A binder for this site on a YdhG-like domain-containing protein from Bacillota has a mixed surface to contend with. Strands and loops present aromatic rings, polar groups and positively charged lysines side by side, and any polar group that the binder covers gives up its contact with water. The starting design is an 82-residue helical minibinder. All structures and binding effects described here are inferred by computation, and none has been observed experimentally.

Target sequence: MVKTTYRTIQDYVQGCDEEYRGRIQDILSICRELVPDAEEKISWGLPTFLYHGYLVQVGQCKGYIGFYPGDDAIREFQEELASYKCTKTAIHLPLHEKLPLALIRRILIFCKEYNETHD

Starting binder sequence: MSEEEEEELMEILENLGSNKASADEAIDFIEEQLKYAKNEEKKELLEKIIEELEYIMSNPHGFSPKLKKEIIKMARKALLIQ

Predicted starting complex, target first:
């Protein structure tokens, strides 16, 4: 059975397991603060921010929050991400650890500026 | 890989296509299994599955039901190898 696809970010968040909602909302709030002009949509089933192209996605994964700022950002912050599991495009934020909100802010500022200069 | 872990992998792969998180979870699960795989052919199949999943993480239009079937076929082949 195919998992429910939500039409809005708000509906996605309401459909998340309770222990994920606050953490995802914290990340969404930072995106909105730093990039208030970003377009928000659901793309490939996840909350997505667009700003002069792809900015970031975020979603619930089993045991962690998936934070998807793109491979350029992951390479740029590789040293600061050393304590987190990363794939080429994903940063895994363990569910039972404090969110690195300051790092998330710096990553999003990098993504914003990158898109402004490479549009 | 235990029988329970094999069932979990196949469940994860059957859910591919619903969202980006399902592909991310599949990569995460397979990478953990790769740490303990001993057979070289099995390792190569698992690595190829990861490669395909990483591709669609960066290129979502590359995902298709055909690709999903190919990934599942590779996973089933890998699970038959001891």
């Amino acid at each position: 059975m195919v998992k429910t696809t939500y039409r809005t970010i708000q509906d996605y968040v309401q459909g998340c397991d309770e222990e994920y909602r606050g953490r995802i909302q914290d990340i969404l709030s930072i995106c909105r603060e730093l990039v208030p002009d970003a377009e928000e949509k659901i793309s490939w089933g996840l909350p997505t921010f667009l700003y002069h192209g792809y900015l970031v996605q975020v979603g619930q994964c089993k045991g962690y929050i998936g934070f998807y700022p793109g491979d350029d950002a992951i390479r740029e912050f590789q040293e600061e991400l050393a304590s987190y599991k990363c794939t080429k495009t994903a940063i895994h934020l363990p569910l039972h650890e404090k969110l690195p909100l300051a790092l998330i802010r710096r990553i999003l500022i990098f993504c914003k500026e990158y898109n402004e200069t490479h549009d | 890989m235990s029988e329970e872990e094999e069932e979990e992998l196949m469940e994860i792969l059957e859910n591919l296509g619903s969202n980006k998180a399902s592909a991310d979870e599949a990569i995460d699960f397979i990478e953990e299994q790769l740490k303990y795989a001993k057979n070289e052919e099995k390792k190569e199949l698992l690595e190829k599955i990861i490669e395909e999943l990483e591709y669609i993480m960066s290129n979502p239009h590359g995902f298709s039901p055909k690709l999903k079937k190919e990934i599942i076929k590779m996973a089933r082949k890998a699970l038959l190898i001891q």

Each mutant is built on and compared with the baseline, the best design up to that point. Replacements are always in the binder, and the residues they contact belong to the target.

The first mutant combines Asn19Gln and Asp28Asn. Asn19, in a loop, lies against the target's Gly45 and Leu46, while Asp28, in helix 2, forms a salt bridge with Lys85 and rests on His92. The pair is predicted to destabilize the complex severely and is discarded. No reliable binding arrangement emerges, so the longer loop side chain and the lost charge cannot be judged separately.

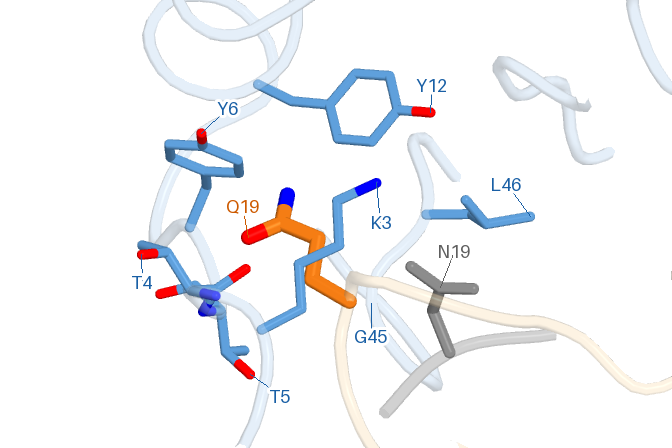
Asn19Gln overlaid on the baseline pose near Lys3, Gly45 and Leu46, with the old side chain gray, the new one orange and target residues blue. The close-ups each come from a single predicted structure, whose polar contacts are dashed; some don't hold up in repeat predictions, and the text doesn't count them.

Next come Lys20Leu, Ile27Phe and Ser58Met. Lys20 lies against Trp44, Leu46 and Tyr68, hydrogen-bonds to Gln57, and pairs its backbone with that of Trp44. Ile27 grazes Thr87, and Ser58 grazes Lys88 and Thr89. The mutant is predicted to bind more weakly. Phe27 and Met58 gain packing on Thr87 and Lys88, respectively, but Leu20 cannot make the Gln57 bond, and the binder's Met57 leaves Tyr68. These losses may outweigh the gains.

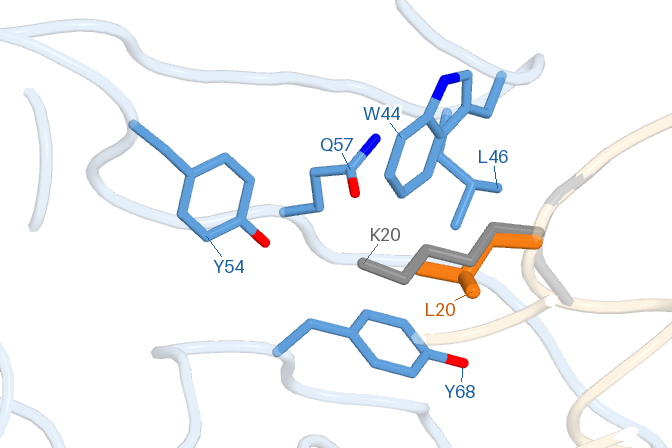
Lys20Leu beside the target's Trp44, Leu46, Gln57 and Tyr68.

Ser22Ala alters a helix 2 residue with no lasting target contact. It comes out ahead in the prediction and enters the baseline. Ala22 makes no steady contact either, and the binder's Gly17 loses a backbone hydrogen bond to Trp44. Since alanine favors a helix more than serine does, the benefit may lie within the binder's own fold.

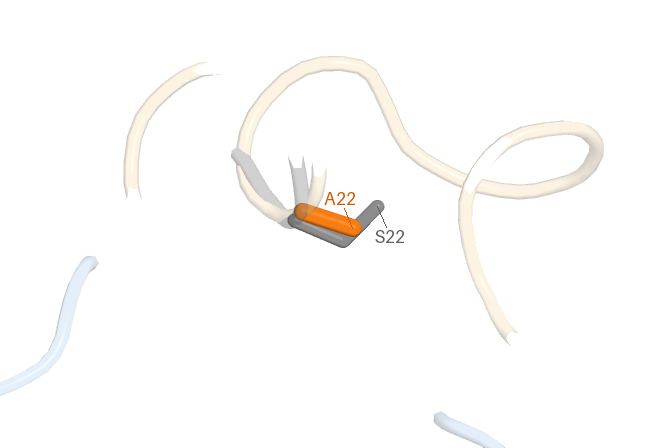
Ser22Ala, with no target residue close enough to be drawn.

Lys20Met replaces the lysine that touches Trp44, Leu46, Gln57 and Tyr68. Weaker binding is predicted, and the lysine stays. Met20 preserves the packing and the backbone bond, and the binder's Ala21 settles against Leu46. Like leucine, however, methionine gives up the hydrogen bond to Gln57, a plausible cost in this baseline.

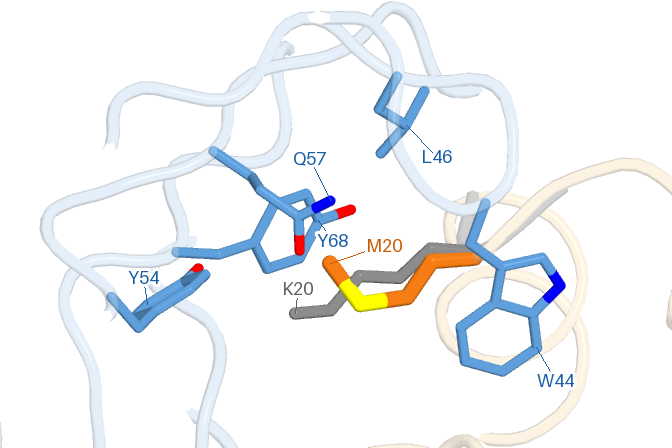
Lys20Met with the target's Trp44, Leu46, Gln57 and Tyr68.

Asn19Trp and Ala21Lys are made together. In this baseline Asn19 only brushes Lys3, Trp44, Gly45 and Leu46, and Ala21 brushes Leu46, Gln60, Cys61 and Tyr68. The mutant falls far behind in the prediction, with no dependable placement on the target. Light contact need not mean spare room, and either larger side chain could crowd the interface.

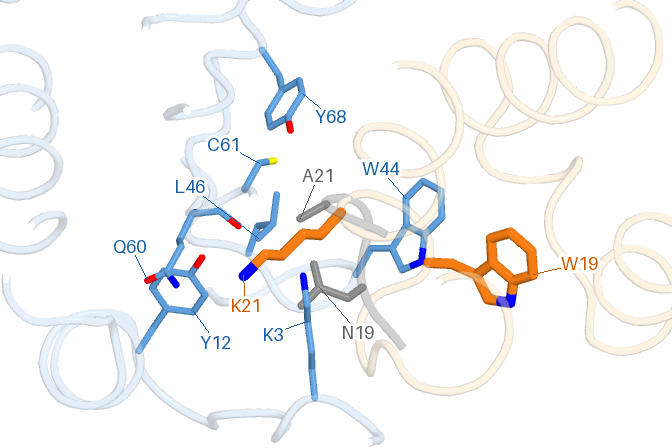
Asn19Trp and Ala21Lys overlaid on the baseline pose near Lys3, Trp44, Leu46 and Cys61.

Glu32Asp shortens a helix 2 acid that has no steady partner on the target. Predicted binding is essentially unchanged, and the baseline stands. Asp32 also stays free of the target, which probably explains why length matters little here.

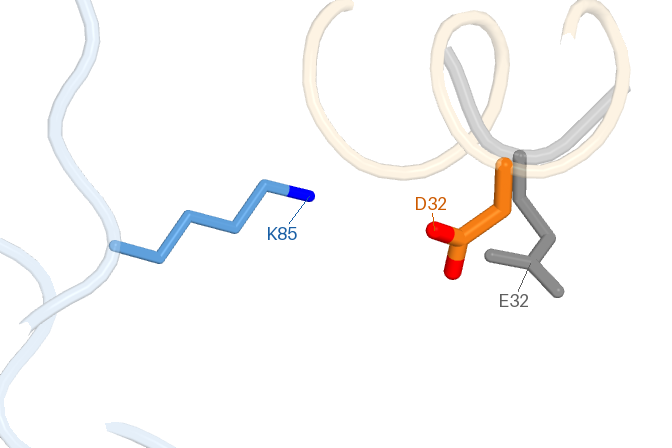
Glu32Asp and the target's Lys85.

Another mutant carries Glu8Leu, Asn15Phe and Glu54Lys. In helix 1, Glu8 forms a salt bridge with Lys62 and Asn15 touches Val2; in helix 3, Glu54 skims Thr87, Lys88 and Thr89. The set is predicted to bind much more weakly, and its position on the target is uncertain. Removing a salt bridge and adding positive charge near Lys88 are both plausible causes.

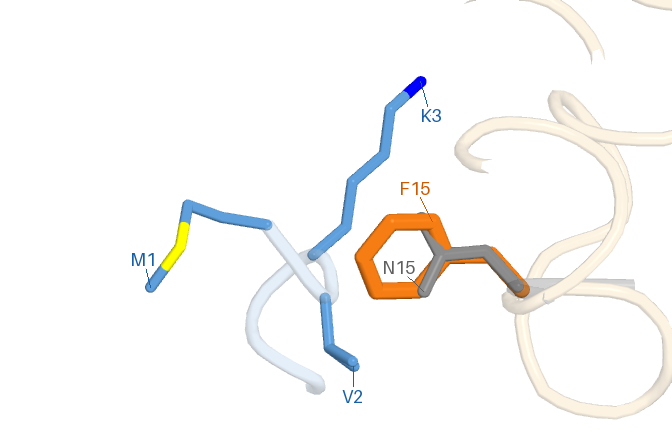
Asn15Phe overlaid on the baseline pose beside Met1, Val2 and Lys3.

Ile56Tyr and Met57Ser change neighbors in helix 3 that rest on the target's Trp44 and Tyr68, respectively. Together they are predicted to destabilize the complex greatly, and no trustworthy pose results. Tyrosine may be too bulky for the first site, or serine too small and polar to cover the ring at the second.

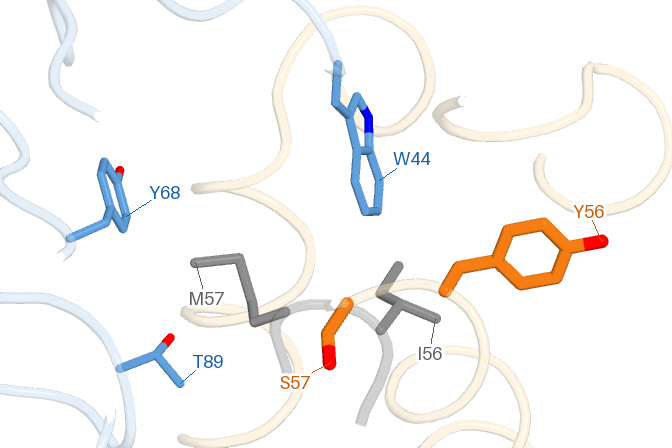
Ile56Tyr and Met57Ser with the target's Trp44, Tyr68 and Thr89.

Glu8Lys reverses the charge of the residue paired with Lys62. This mutant comes out far behind in the prediction. Lys8 still touches Lys62, now bringing two positive charges together, and the binder's Pro60 loses contact with Trp44. Repulsion in place of attraction is the likely cause, and a need for an acid here would also fit the result for the mutant containing Glu8Leu.

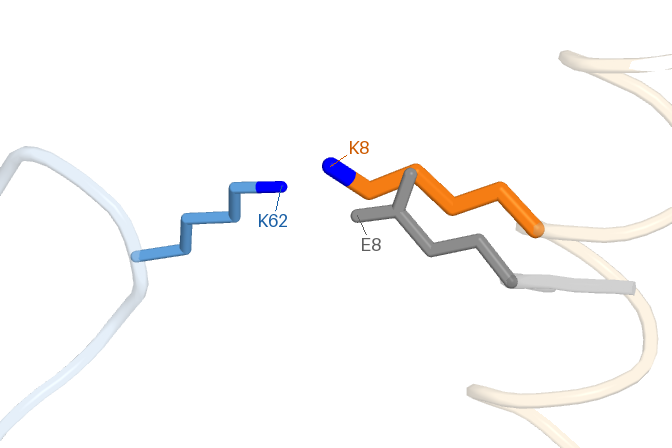
Glu8Lys beside the target's Lys62.

Asp28Asn is now paired with Phe63Tyr. Asp28 contacts Lys85 and His92, whereas Phe63, in a loop, has no persistent target contact. The pair is predicted to stabilize the complex, and both replacements are carried forward. Asn28 keeps the His92 packing and holds Lys85 through a hydrogen bond, while Tyr63 remains off the target. Neither can be credited alone, but position 28 evidently need not be charged, which shifts suspicion in the first mutant toward Asn19Gln.

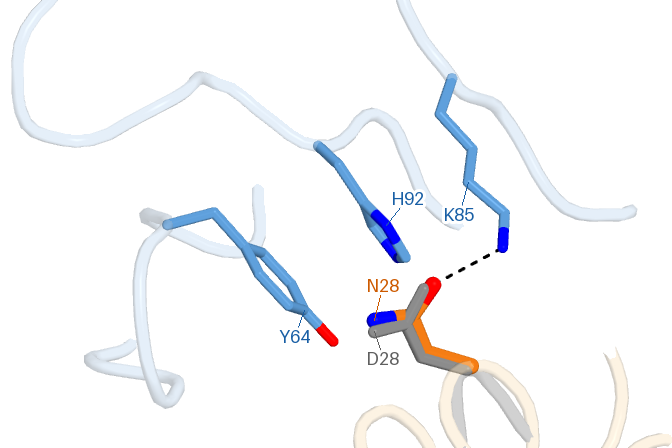
Asp28Asn with the target's Tyr64, Lys85 and His92.

Ser18Glu and Glu31Met replace a loop serine lying against Lys3 and a helix 2 glutamate that forms a salt bridge with Lys85. The prediction is about level with the baseline, so neither is kept. Glu18 only skims Lys3, Trp44 and Gly45, and Met31 skims Cys86 and Thr87. The binder's Asn28 now also packs against Lys85, perhaps offsetting the lost salt bridge.

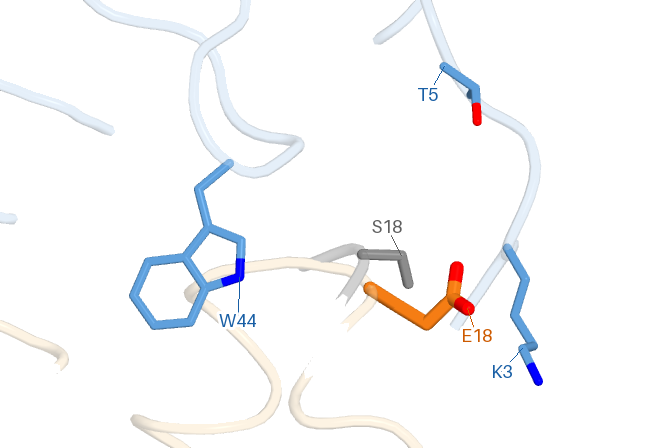
Ser18Glu near the target's Lys3, Thr5 and Trp44.

Ala21Ile and Asp24Tyr both fall in helix 2. Ala21 lightly touches the patch around Leu46 and Cys61, while Asp24 fits against Cys61 and hydrogen-bonds to Tyr64, Tyr68 and His92. Far weaker binding is predicted, with no well-defined complex. A large ring is unlikely to reproduce the polar network of a compact carboxylate, and the branched isoleucine may add crowding.

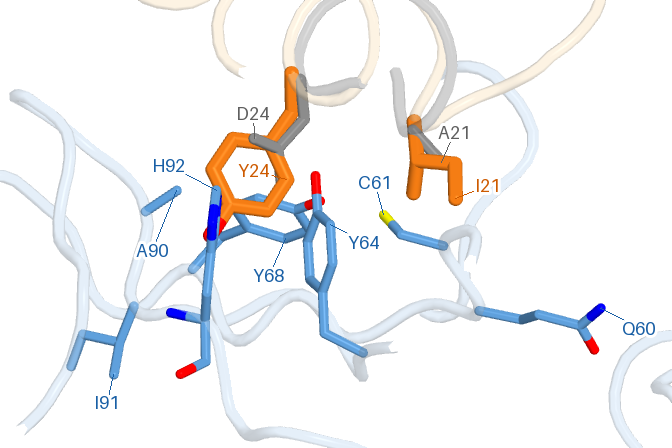
Ala21Ile and Asp24Tyr overlaid on the baseline pose near Cys61, Tyr64, Tyr68 and His92.

Leu16His is combined with Ala21Asp. Leu16, in helix 1, makes a backbone hydrogen bond to Trp44, and Ala21 sits just within reach of Leu46, Gln60, Cys61 and Tyr68. The combination is predicted to destabilize the complex strongly and yields no credible pose. Lysine, isoleucine and aspartate at position 21 have now all accompanied large predicted losses. This suggests limited space, although each came with a second replacement.

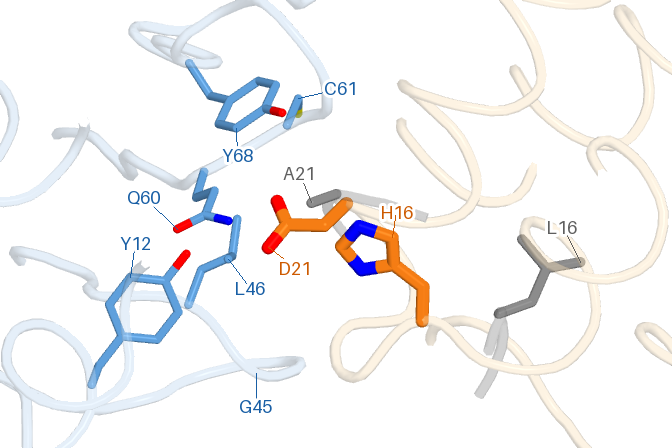
Leu16His and Ala21Asp overlaid on the baseline pose near Gly45, Leu46, Cys61 and Tyr68.

Glu25Asp removes one methylene from a side chain that lies on Cys61 and hydrogen-bonds to the backbone of Lys62. The mutant is predicted to bind much more weakly. Yet Asp25 keeps both interactions and adds packing on Lys62, while the binder's Asp24 and Asn28 gain contacts with Tyr64. The contacts do not explain the loss; strain from the shorter reach, or aspartate's lower helix propensity, might.

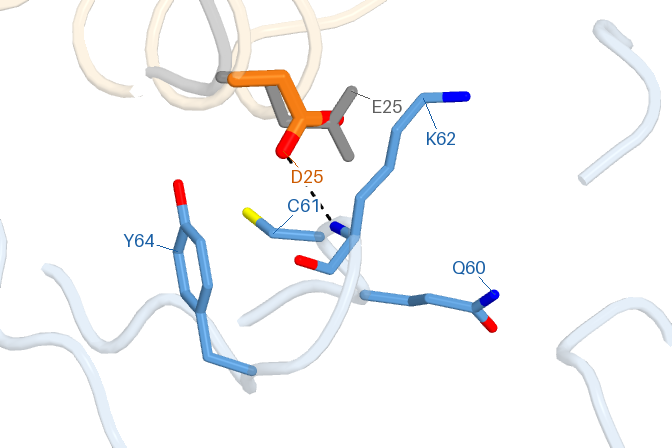
Glu25Asp beside the target's Gln60, Cys61, Lys62 and Tyr64.

Glu5Asp, Asn15Tyr and Lys20Met are introduced together. Glu5 and Asn15 have no steady target contact in this baseline, while Lys20 retains its place among Trp44, Leu46, Gln57 and Tyr68. The mutant is predicted to bind more tightly, and all three replacements join the baseline.

Asp5 remains free, and Met20 again keeps the packing without the Gln57 hydrogen bond. Tyr15 lies against Met1 and Lys3. Elsewhere in the binder, Glu11 gains a salt bridge to Lys3, Ile12 and Asn19 reach Met1, and Ala23 leaves Trp44. Because Lys20Met alone was unfavorable earlier, the new hold on the target's N-terminus is the likelier source of the gain, though Asn15Tyr is not tested by itself.

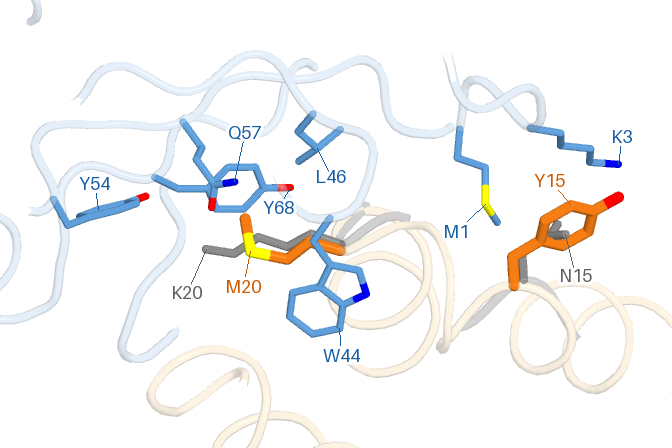
Asn15Tyr and Lys20Met with the target's Met1, Lys3, Trp44, Leu46, Gln57 and Tyr68.

Phe29Leu changes a helix 2 residue that makes no regular contact with the target. The prediction hardly moves, and Phe29 stays. Leu29 is likewise outside the interface, where another hydrophobic side chain apparently serves about as well.

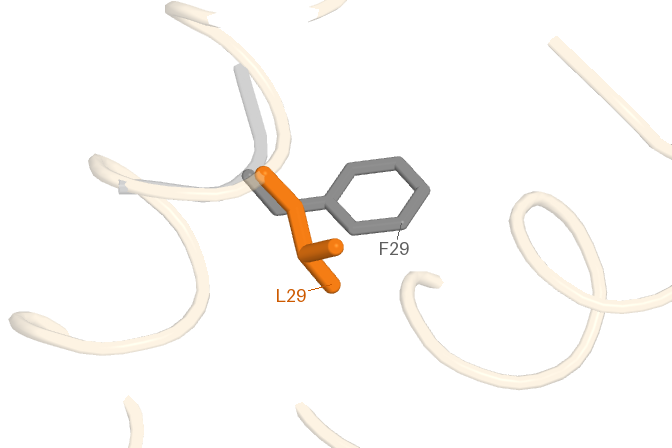
Phe29Leu, with no target residue near enough to be shown.

A further mutant contains Glu6Lys, Ser18Glu and Ser58Ala. Glu6 has no steady partner, Ser18 shares a backbone hydrogen bond with Gly45, and Ser58 grazes Thr89. Predicted binding is about the same, and the baseline is retained. Lys6 stays free and Ala58 still grazes Thr89. Glu18 trades the Gly45 bond for one to Thr5, while the binder's Asn19 loses Met1, so gains and losses may roughly cancel.

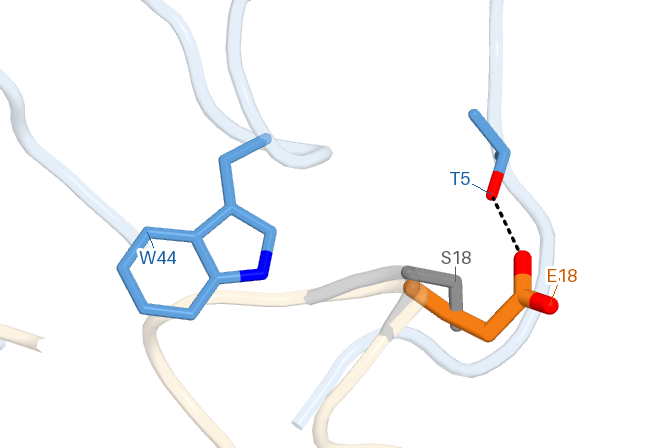
Ser18Glu with the target's Thr5 and Trp44.

Glu54Arg replaces a helix 3 acid that now lies against Lys88. It comes out behind in the prediction and is not adopted. Arg54 holds no steady contact, possibly because Lys88 repels it, as it may have repelled the earlier Lys54. The binder's Tyr63 gains contact with Trp44, but Leu16 loses its backbone bond to that residue and Met20 leaves Gln57 and Tyr68.

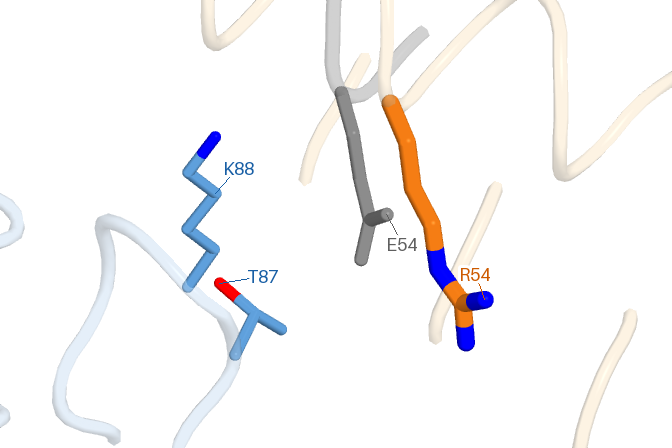
Glu54Arg near the target's Thr87 and Lys88.

The best design overall therefore carries Glu5Asp, Asn15Tyr, Lys20Met, Ser22Ala, Asp28Asn and Phe63Tyr. It comes out far ahead of the starting design in the prediction, with a confidently modelled interface.

Final binder sequence: MSEEDEEELMEILEYLGSNMAAADEAINFIEEQLKYAKNEEKKELLEKIIEELEYIMSNPHGYSPKLKKEIIKMARKALLIQ

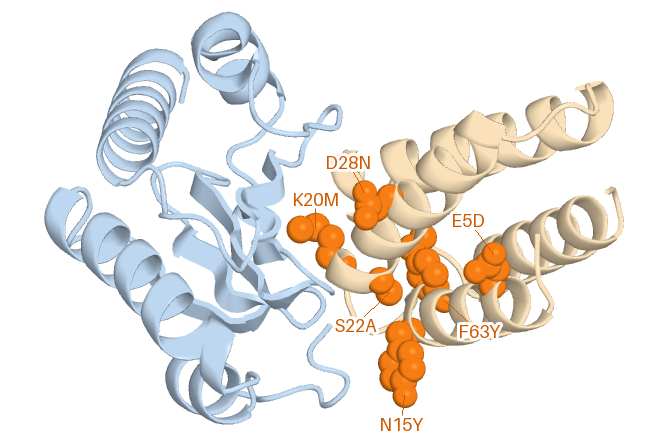
The whole final complex, with the target pale blue, the binder pale orange and side chains that differ from the start as orange spheres.

The predictions favor a binder that covers the target's aromatic rings while satisfying the polar groups around them. Binder Met20, Ile56, Met57 and Pro60 supply nonpolar packing over Trp44 and Tyr68, with backbone hydrogen bonds from positions 16, 18 and 20 to Trp44 and Gly45. Position 20 can also be lysine, which did better than methionine in the only direct comparison. Asp24 provides a compact acceptor for Tyr64, Tyr68 and His92, and position 25 prefers the longer glutamate against Cys61 and the Lys62 backbone.

Around this core, the predictions favor acids at binder positions 8, 11 and 54, facing the target's Lys62, Lys3 and Lys88, while a neutral amide at position 28 can serve for Lys85. Tyrosine at 15 accompanies added contact with the target's N-terminus, and alanine suits position 22. Positions 29 and 32 tolerate conservative replacements. The changes to avoid are positive charge at 8 or 54, shortening Glu25 and, on the less certain evidence of combined replacements, enlarging residues 19, 21 or 24 or disturbing the nonpolar pair at 56 and 57.